Engineer: The target is a Trm112 family protein from a Nitrosopumilales archaeon.

Target sequence: MNKKMMDMLVCPIDKHFPLEIFEVKSKEESVEEGVLYCTQCSRFYPIIEEIPILLPDDLRDKKQDMDFLKNHQEKLPEKIVKQASPWHL

Starting nanobody: EVQLVESGGGLVQTGDSLRLSCAASGSISSIYARAWFRQAPGKQRELVARVIGEKNIYYADFAKVRFTISRDTAKQTVYLQMSSLRPEDTAVYYCAVYVFWDTYWGQGTQVTVSS

The predicted pose of the binder on its target:
């Protein structure tokens, strides 16, 4: 995901802007793995292979999201790993 | 608005293949994600496969080996190729698309796999 896209992205649930970004793996201006976070509804959205999974809950997959959190928990804040919606560790 | 029409369902035998189609029409220029879900009797609806953009594809564990999601951009159609079908695959299959901030669902197509 190119970081300049942050100026255009809103929360798919409540349309909140801006989203927060947490980088786990980046290369120059591109985030390969990371999280977009909505401070209003406390939802997290994984960035996987440069693609933000910026989707409402019913198009999300719990196993995909939980595996992402487990794999990256050391590099993400507790408000995401332990407290975020729609699910957390 | 987006309208979705699923087709390709039916009654088949264990081990058969089916290809489901989902044709999209309406305000289709900004579809961000396309997906197949299924709902078996008495169960919750579950993701089968999802594509974001052109190439970001995710499969549920039960689908990884036997099912393939694909697109025909010219026809605005998404497909689900199902092979080696089992009785456990019996469900109504729904396609869905996401166009920022709205999700659109088709009416569903029944797949029934007999022993």
């Amino acid at each position: 995901m190119n970081k300049k896209m942050m100026d255009m992205l809103v929360c798919p649930i409540d349309k909140h802007f801006p989203l927060e970004i947490f980088e786990v793996k980046s290369k120059e201006e591109s985030v390969e793995e990371g999280v977009l976070y909505c401070t209003q509804c406390s939802r997290f959205y994984p960035i996987i292979e440069e693609i933000p999974i910026l989707l409402p809950d019913d198009l999300r997959d719990k196993k995909q999201d939980m595996d992402f959190l487990k794999n990256h928990q050391e590099k993400l804040p507790e408000k995401i790993v332990k407290q975020a919606s729609p699910w957390h560790l | 608005e987006v309208q979705l029409v699923e087709s390709g369902g039916g009654l088949v035998q264990t081990g058969d293949s089916l290809r489901l189609s989902c044709a999209a029409s309406g305000s289709i220029s900004s579809i961000y994600a396309r997906a197949w879900f299924r709902q078996a009797p008495g169960k919750q609806r579950e993701l089968v496969a999802r594509v974001i953009g052109e190439k970001n594809i995710y499969y549920a564990d039960f689908a990884k080996v036997r099912f393939t999601i694909s697109r025909d951009t010219a026809k605005q159609t998404v497909y689900l190729q199902m092979s080696s079908l089992r009785p456990e695959d019996t469900a109504v299959y729904y396609c869905a698309v996401y166009v920022f901030w709205d999700t659109y669902w088709g009416q569903g197509t029944q797949v029934t796999v007999s022993s």

Analyst: The structures and binding effects discussed here may be plausible, but all are computed rather than measured.

Engineer: The first step is Y32L in CDR1, numbering sequentially along each chain. The binder's Tyr32 hydrogen-bonds to the backbone of target Pro52 and packs against Leu55. What happens?

Analyst: Predicted affinity decreases. Leucine touches target Leu54 and Leu55 but cannot make the hydrogen bond, which may explain why the pose shifts. Binder Phe100 gains target Met5 and Leu9, while binder Leu47, Arg50 and Asn56 lose contacts with Asp61, Gln64 and Ile51, respectively. The starting design remains our template, the best so far, on which each step builds.

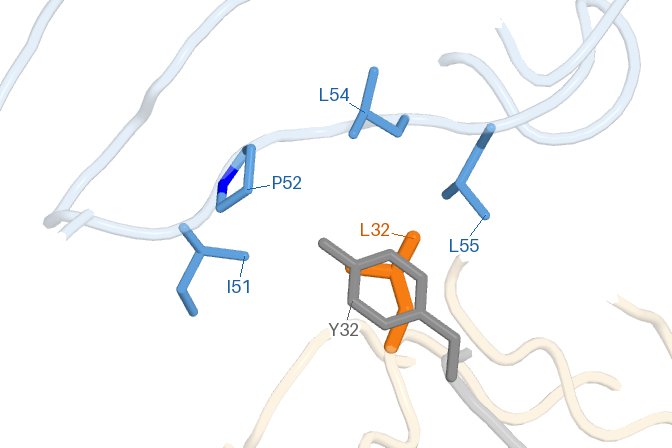
Y32L near target Ile51, Pro52, Leu54 and Leu55, with the old side chain gray, the new one orange and target residues blue. Only one of the repeated predictions is pictured each time, with dashes for its possible hydrogen bonds; the text follows the consensus of the predictions, so the two can differ.

Engineer: What about Y32W, N56H and Y98F together? Besides Tyr32, these replace CDR2's Asn56, which touches target Ile51, and CDR3's Tyr98, which lies against target Leu55, Pro56 and Leu59.

Analyst: The combination is predicted to impair binding severely. No reliable pose emerges, and the blame cannot be assigned to any one mutation.

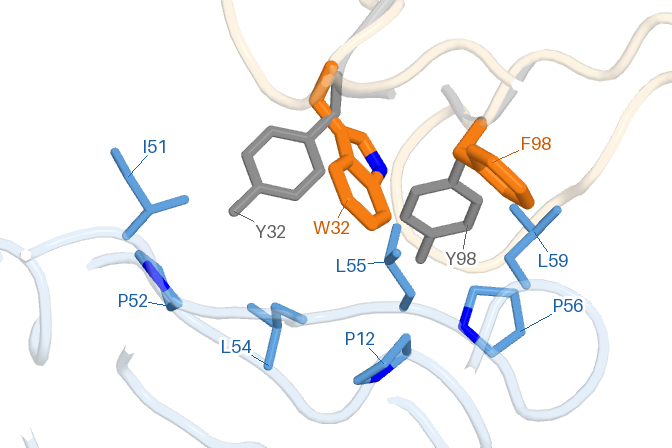
Y32W and Y98F overlaid on the template's pose, near target Pro52, Leu55, Pro56 and Leu59.

Engineer: Next is R50E in CDR2. Arg50 rests on target Leu55 and hydrogen-bonds to Gln64 and the backbone of Leu59.

Analyst: Predicted affinity decreases sharply, and the binder's placement becomes uncertain. Glutamate is shorter and cannot donate hydrogen bonds as arginine does. Its negative charge may also be unwelcome near target Asp61.

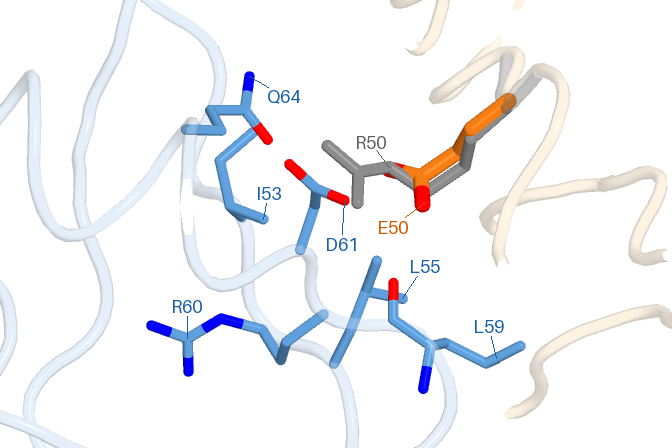
R50E overlaid on the template's pose, near target Leu55, Leu59, Asp61 and Gln64.

Engineer: How does Y32F fare? It removes only the hydroxyl from the tyrosine that contacts target Pro52 and Leu55.

Analyst: It is predicted to impair binding greatly, with no dependable pose. Since the ring is retained, the hydroxyl's bond to the Pro52 backbone is probably what is missed.

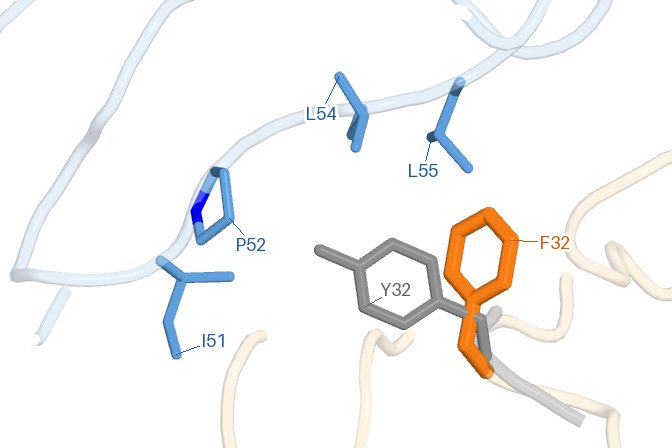
Y32F overlaid on the template's pose, near target Pro52, Leu54 and Leu55.

Engineer: Now take Y32T, I52V and T103G. Along with Tyr32, that changes CDR2's Ile52, which sits against target Ile51, Ile53 and Leu55, and CDR3's Thr103, which touches target Leu59.

Analyst: There is a large decrease in predicted affinity, and no trustworthy complex. All three side chains shrink. Losing Tyr32 could be enough, but this step doesn't separate the effects.

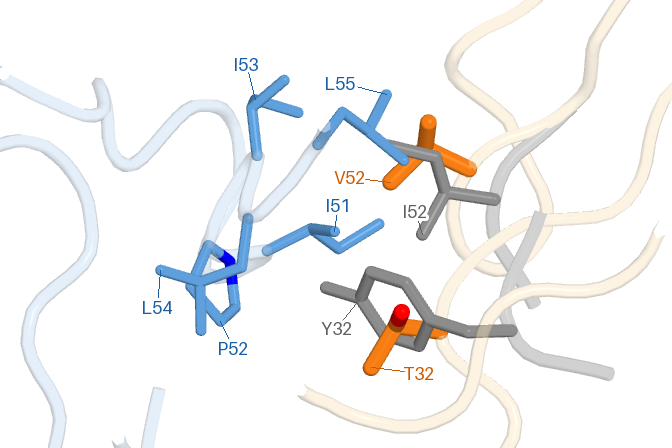
I52V and Y32T near target Ile51, Pro52, Ile53 and Leu55.

Engineer: And R50P, replacing the arginine that reaches target Leu55, Leu59 and Gln64?

Analyst: Proline is predicted to impair binding badly, leaving the pose unresolved. It lacks arginine's reach and hydrogen-bond donors, and it may also distort the binder's strand.

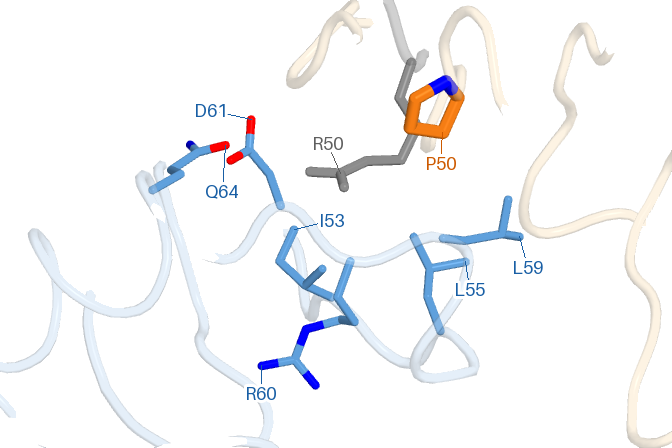
R50P near target Leu55, Leu59, Asp61 and Gln64.

Engineer: What does I52T do? The binder's Ile52 lies among target Ile51, Ile53 and Leu55.

Analyst: Predicted affinity decreases steeply, with no convincing pose. Threonine keeps the branched shape but is smaller and brings a hydroxyl to a hydrophobic patch, where it would probably be costly to bury.

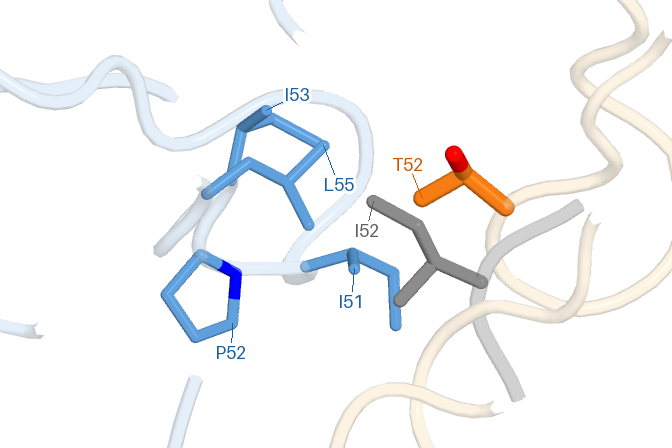
I52T near target Ile51, Ile53 and Leu55.

Engineer: Consider Y32R, R50V and Y58F. Tyr32 and Arg50 hydrogen-bond to the target backbone, while CDR2's Tyr58 hydrogen-bonds to target Asp61 and packs against it and Gln64.

Analyst: Together they are predicted to impair binding heavily, and the binder finds no clear position. Each alters a hydrogen-bonding side chain, so their individual costs are unknown.

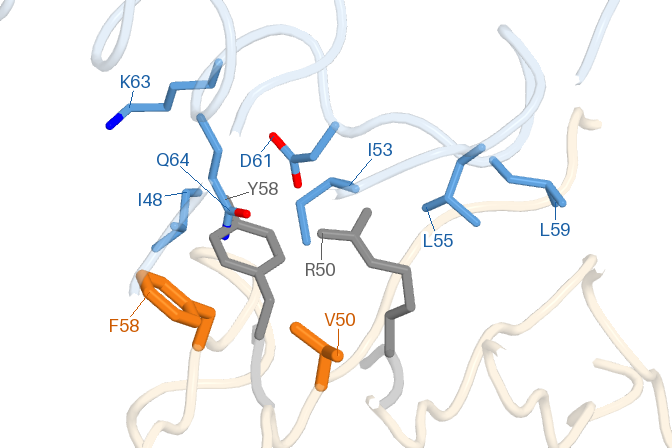
Y58F and R50V near target Leu55, Leu59, Asp61 and Gln64.

Engineer: R50Y puts a large side chain with a hydroxyl where arginine meets target Leu55, Leu59 and Gln64. What is the result?

Analyst: Predicted affinity decreases greatly, again without a reliable pose. A rigid ring with one hydroxyl probably cannot reproduce the bonds made by arginine's flexible chain and broad polar tip.

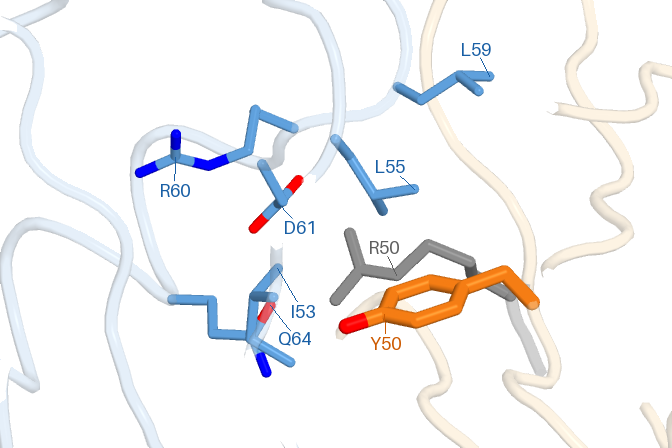
R50Y overlaid on the template's pose, near target Leu55, Leu59 and Gln64.

Engineer: What about N56L? The binder's Asn56 touches target Ile51.

Analyst: This mutation is predicted to improve binding. Leu56 packs against target Ile48, Glu49, Ile51 and Ile53, and neighboring binder Lys55 now reaches Ile51 too. Leucine is close to asparagine in size but nonpolar, which likely suits this cluster of isoleucines. The N56L design becomes the template.

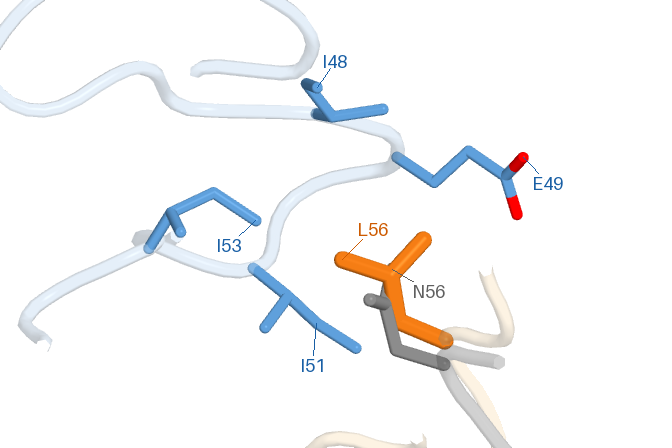
N56L near target Ile48, Glu49, Ile51 and Ile53.

Engineer: How does Y32F behave on this template, where Tyr32 still contacts target Leu55 and the Pro52 backbone?

Analyst: Predicted affinity decreases, though less drastically than before. Phe32 stays against Leu55 but loses the hydrogen bond. The packing from binder Leu56 may help hold the pose without making the hydroxyl dispensable.

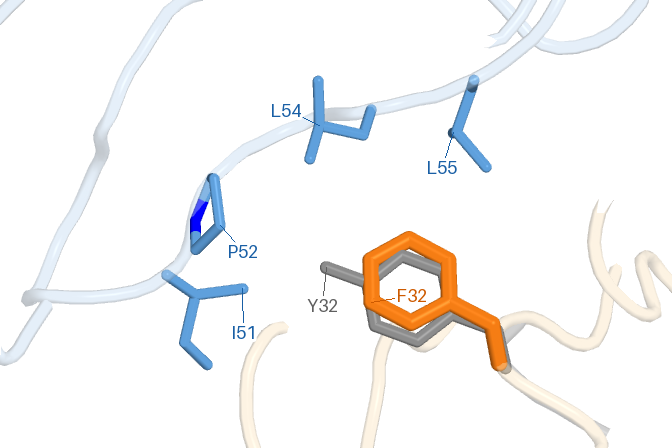
Y32F near target Pro52, Leu54 and Leu55.

Engineer: Suppose Y32F comes with Y58N and W101L. Tyr58 contacts target Asp61 and Gln64, and CDR3's Trp101 covers target Val10, Pro12 and Lys15.

Analyst: That set is predicted to impair binding severely. Phe32 touches target Ile51 and Leu55 without bonding to Pro52, Asn58 keeps only Gln64, and Leu101 loses Val10. The drop exceeds that of Y32F alone, suggesting that one or both added mutations hurt.

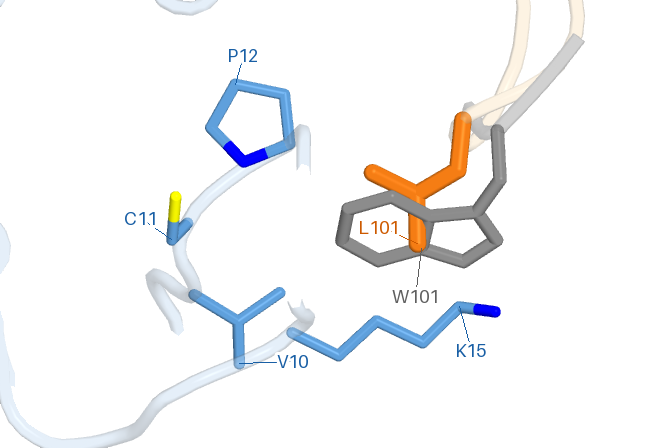
W101L near target Val10, Cys11, Pro12 and Lys15.

Engineer: And Y98F by itself? The binder's Tyr98 packs against target Leu55, Pro56 and Leu59.

Analyst: Predicted affinity decreases sharply, and no dependable pose is found. The contacts don't explain this, since Tyr98 shows no hydrogen bond to the target and phenylalanine keeps the ring.

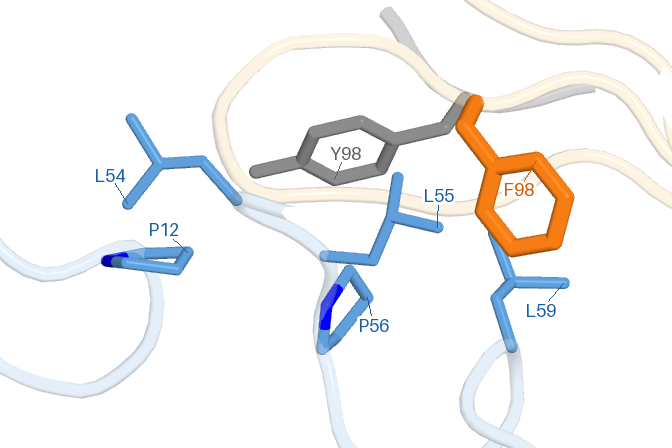
Y98F overlaid on the template's pose, near target Leu55, Pro56 and Leu59.

Engineer: R50I places a hydrophobic residue where arginine lies on target Leu55 and bonds to Leu59 and Gln64. What follows?

Analyst: It is predicted to impair binding greatly, with the placement left uncertain. As with glutamate, proline and tyrosine, the likely problem is losing arginine's combination of reach and hydrogen bonding.

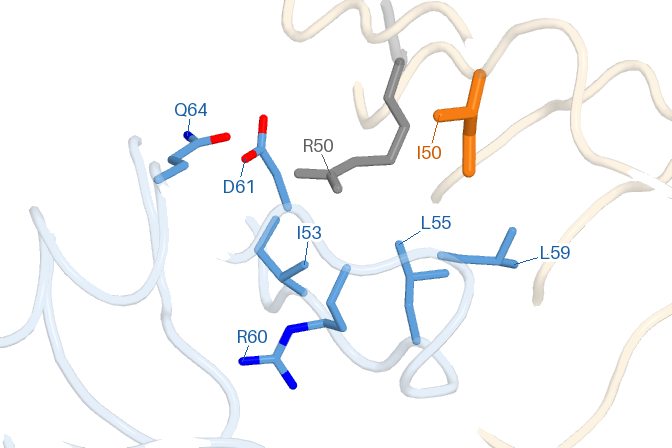
R50I near target Leu55, Leu59 and Gln64.

Engineer: Next come R34M, I52V and K55R. CDR1's Arg34 has no steady target contact. In CDR2, Ile52 touches target Ile51, Ile53 and Leu55, and Lys55 touches Ile51.

Analyst: Predicted affinity increases. Arg55 keeps Ile51 and adds a hydrogen bond to the backbone of target Glu49. Val52 keeps Ile51 and Ile53 but loses Leu55, and Met34 makes no lasting target contact. The new bond is a plausible contributor, though no mutation is isolated. All three join N56L in the template.

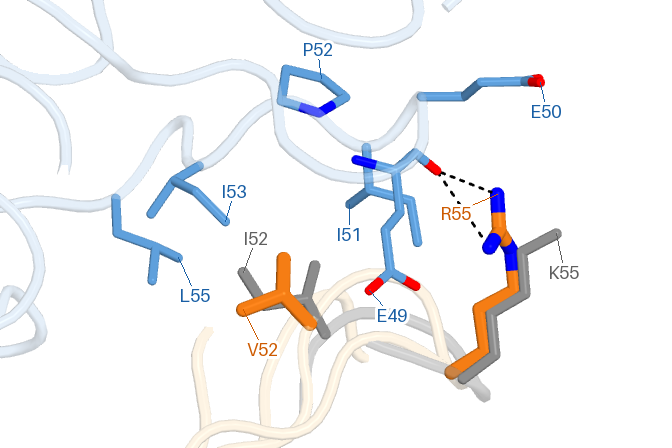
I52V and K55R near target Glu49, Ile51, Ile53 and Leu55.

Engineer: What happens with G53T? This CDR2 glycine only grazes target Ile51.

Analyst: A large decrease in predicted affinity follows, with no trustworthy pose. Threonine branches close to the backbone, which might crowd or reshape the loop, but the contacts don't establish a cause.

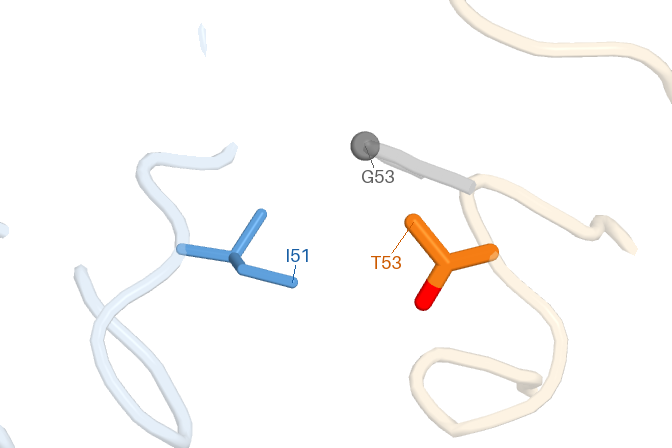
G53T overlaid on the template's pose, near target Ile51.

Engineer: And Y58G, removing the side chain that hydrogen-bonds to target Asp61 and rests against Gln64?

Analyst: It is predicted to impair binding. Gly58 just brushes Gln64, although the backbone of binder Tyr59 gains a hydrogen bond to that residue. This apparently doesn't make up for the lost ring and the bond to Asp61.

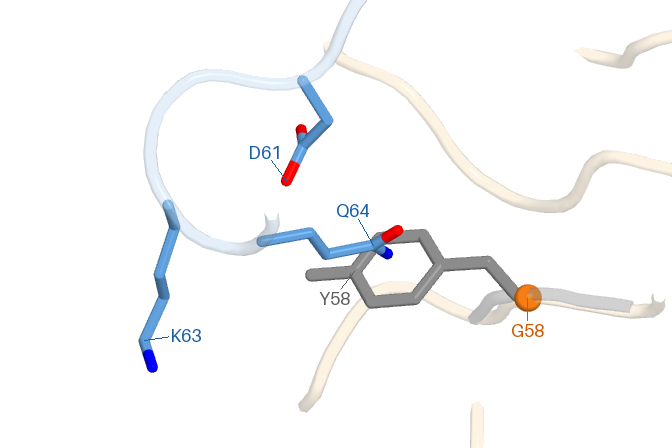
Y58G near target Asp61, Lys63 and Gln64.

Engineer: What about G53D, at the glycine that lightly touches target Ile51?

Analyst: Predicted affinity is essentially unchanged, so the template keeps glycine. Asp53 packs against Ile51 with no evident benefit. The position can therefore accept a side chain, which suggests that threonine's difficulty lies in its shape.

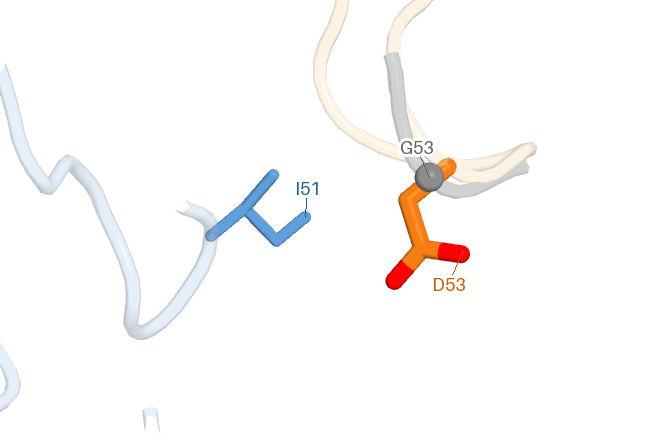
G53D near target Ile51.

Engineer: Which design is best overall?

Analyst: The one carrying R34M, I52V, K55R and N56L. Its predicted affinity increases greatly over the start, and its interface is modelled with confidence.

Final nanobody: EVQLVESGGGLVQTGDSLRLSCAASGSISSIYAMAWFRQAPGKQRELVARVVGERLIYYADFAKVRFTISRDTAKQTVYLQMSSLRPEDTAVYYCAVYVFWDTYWGQGTQVTVSS

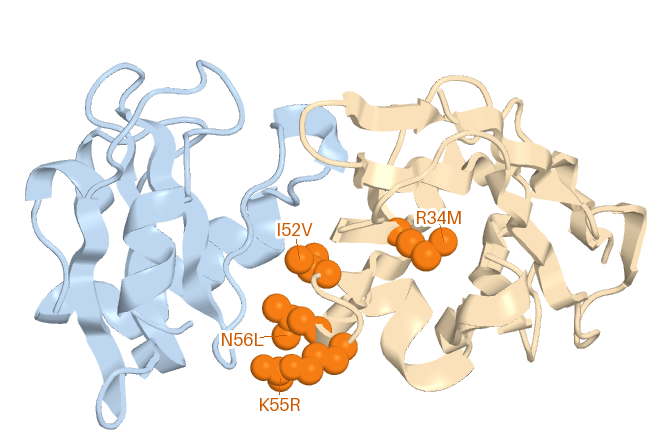
The whole final complex, with the target pale blue, the binder pale orange and side chains that differ from the start as orange spheres.

Engineer: So what does this target want from a binder?

Analyst: The predictions favor nonpolar packing along the target's stretch from Ile48 to Leu59, supported by hydrogen bonds to its backbone. On the binder, that means leucine at 56 and a hydrophobic residue such as valine or isoleucine at 52, facing the target's isoleucines. It also means Tyr32 bonding to target Pro52, and Arg50 bonding to Leu59 and Gln64. Arg55 adds a bond to Glu49, though its own contribution is untested.

Binder Tyr58 is favored against target Asp61 and Gln64, and Tyr98 against Leu55, Pro56 and Leu59. Other contacts are not tested individually: binder Trp101 covers target Val10, Pro12 and Lys15, binder Phe37, Thr103 and Trp105 surround target Leu59, and binder Asp61 forms a salt bridge with target Lys63.

The predictions argue against replacing the binder's Arg50, removing the hydroxyl from Tyr32 or Tyr98, stripping the side chain from Tyr58, or putting threonine at 52 or 53.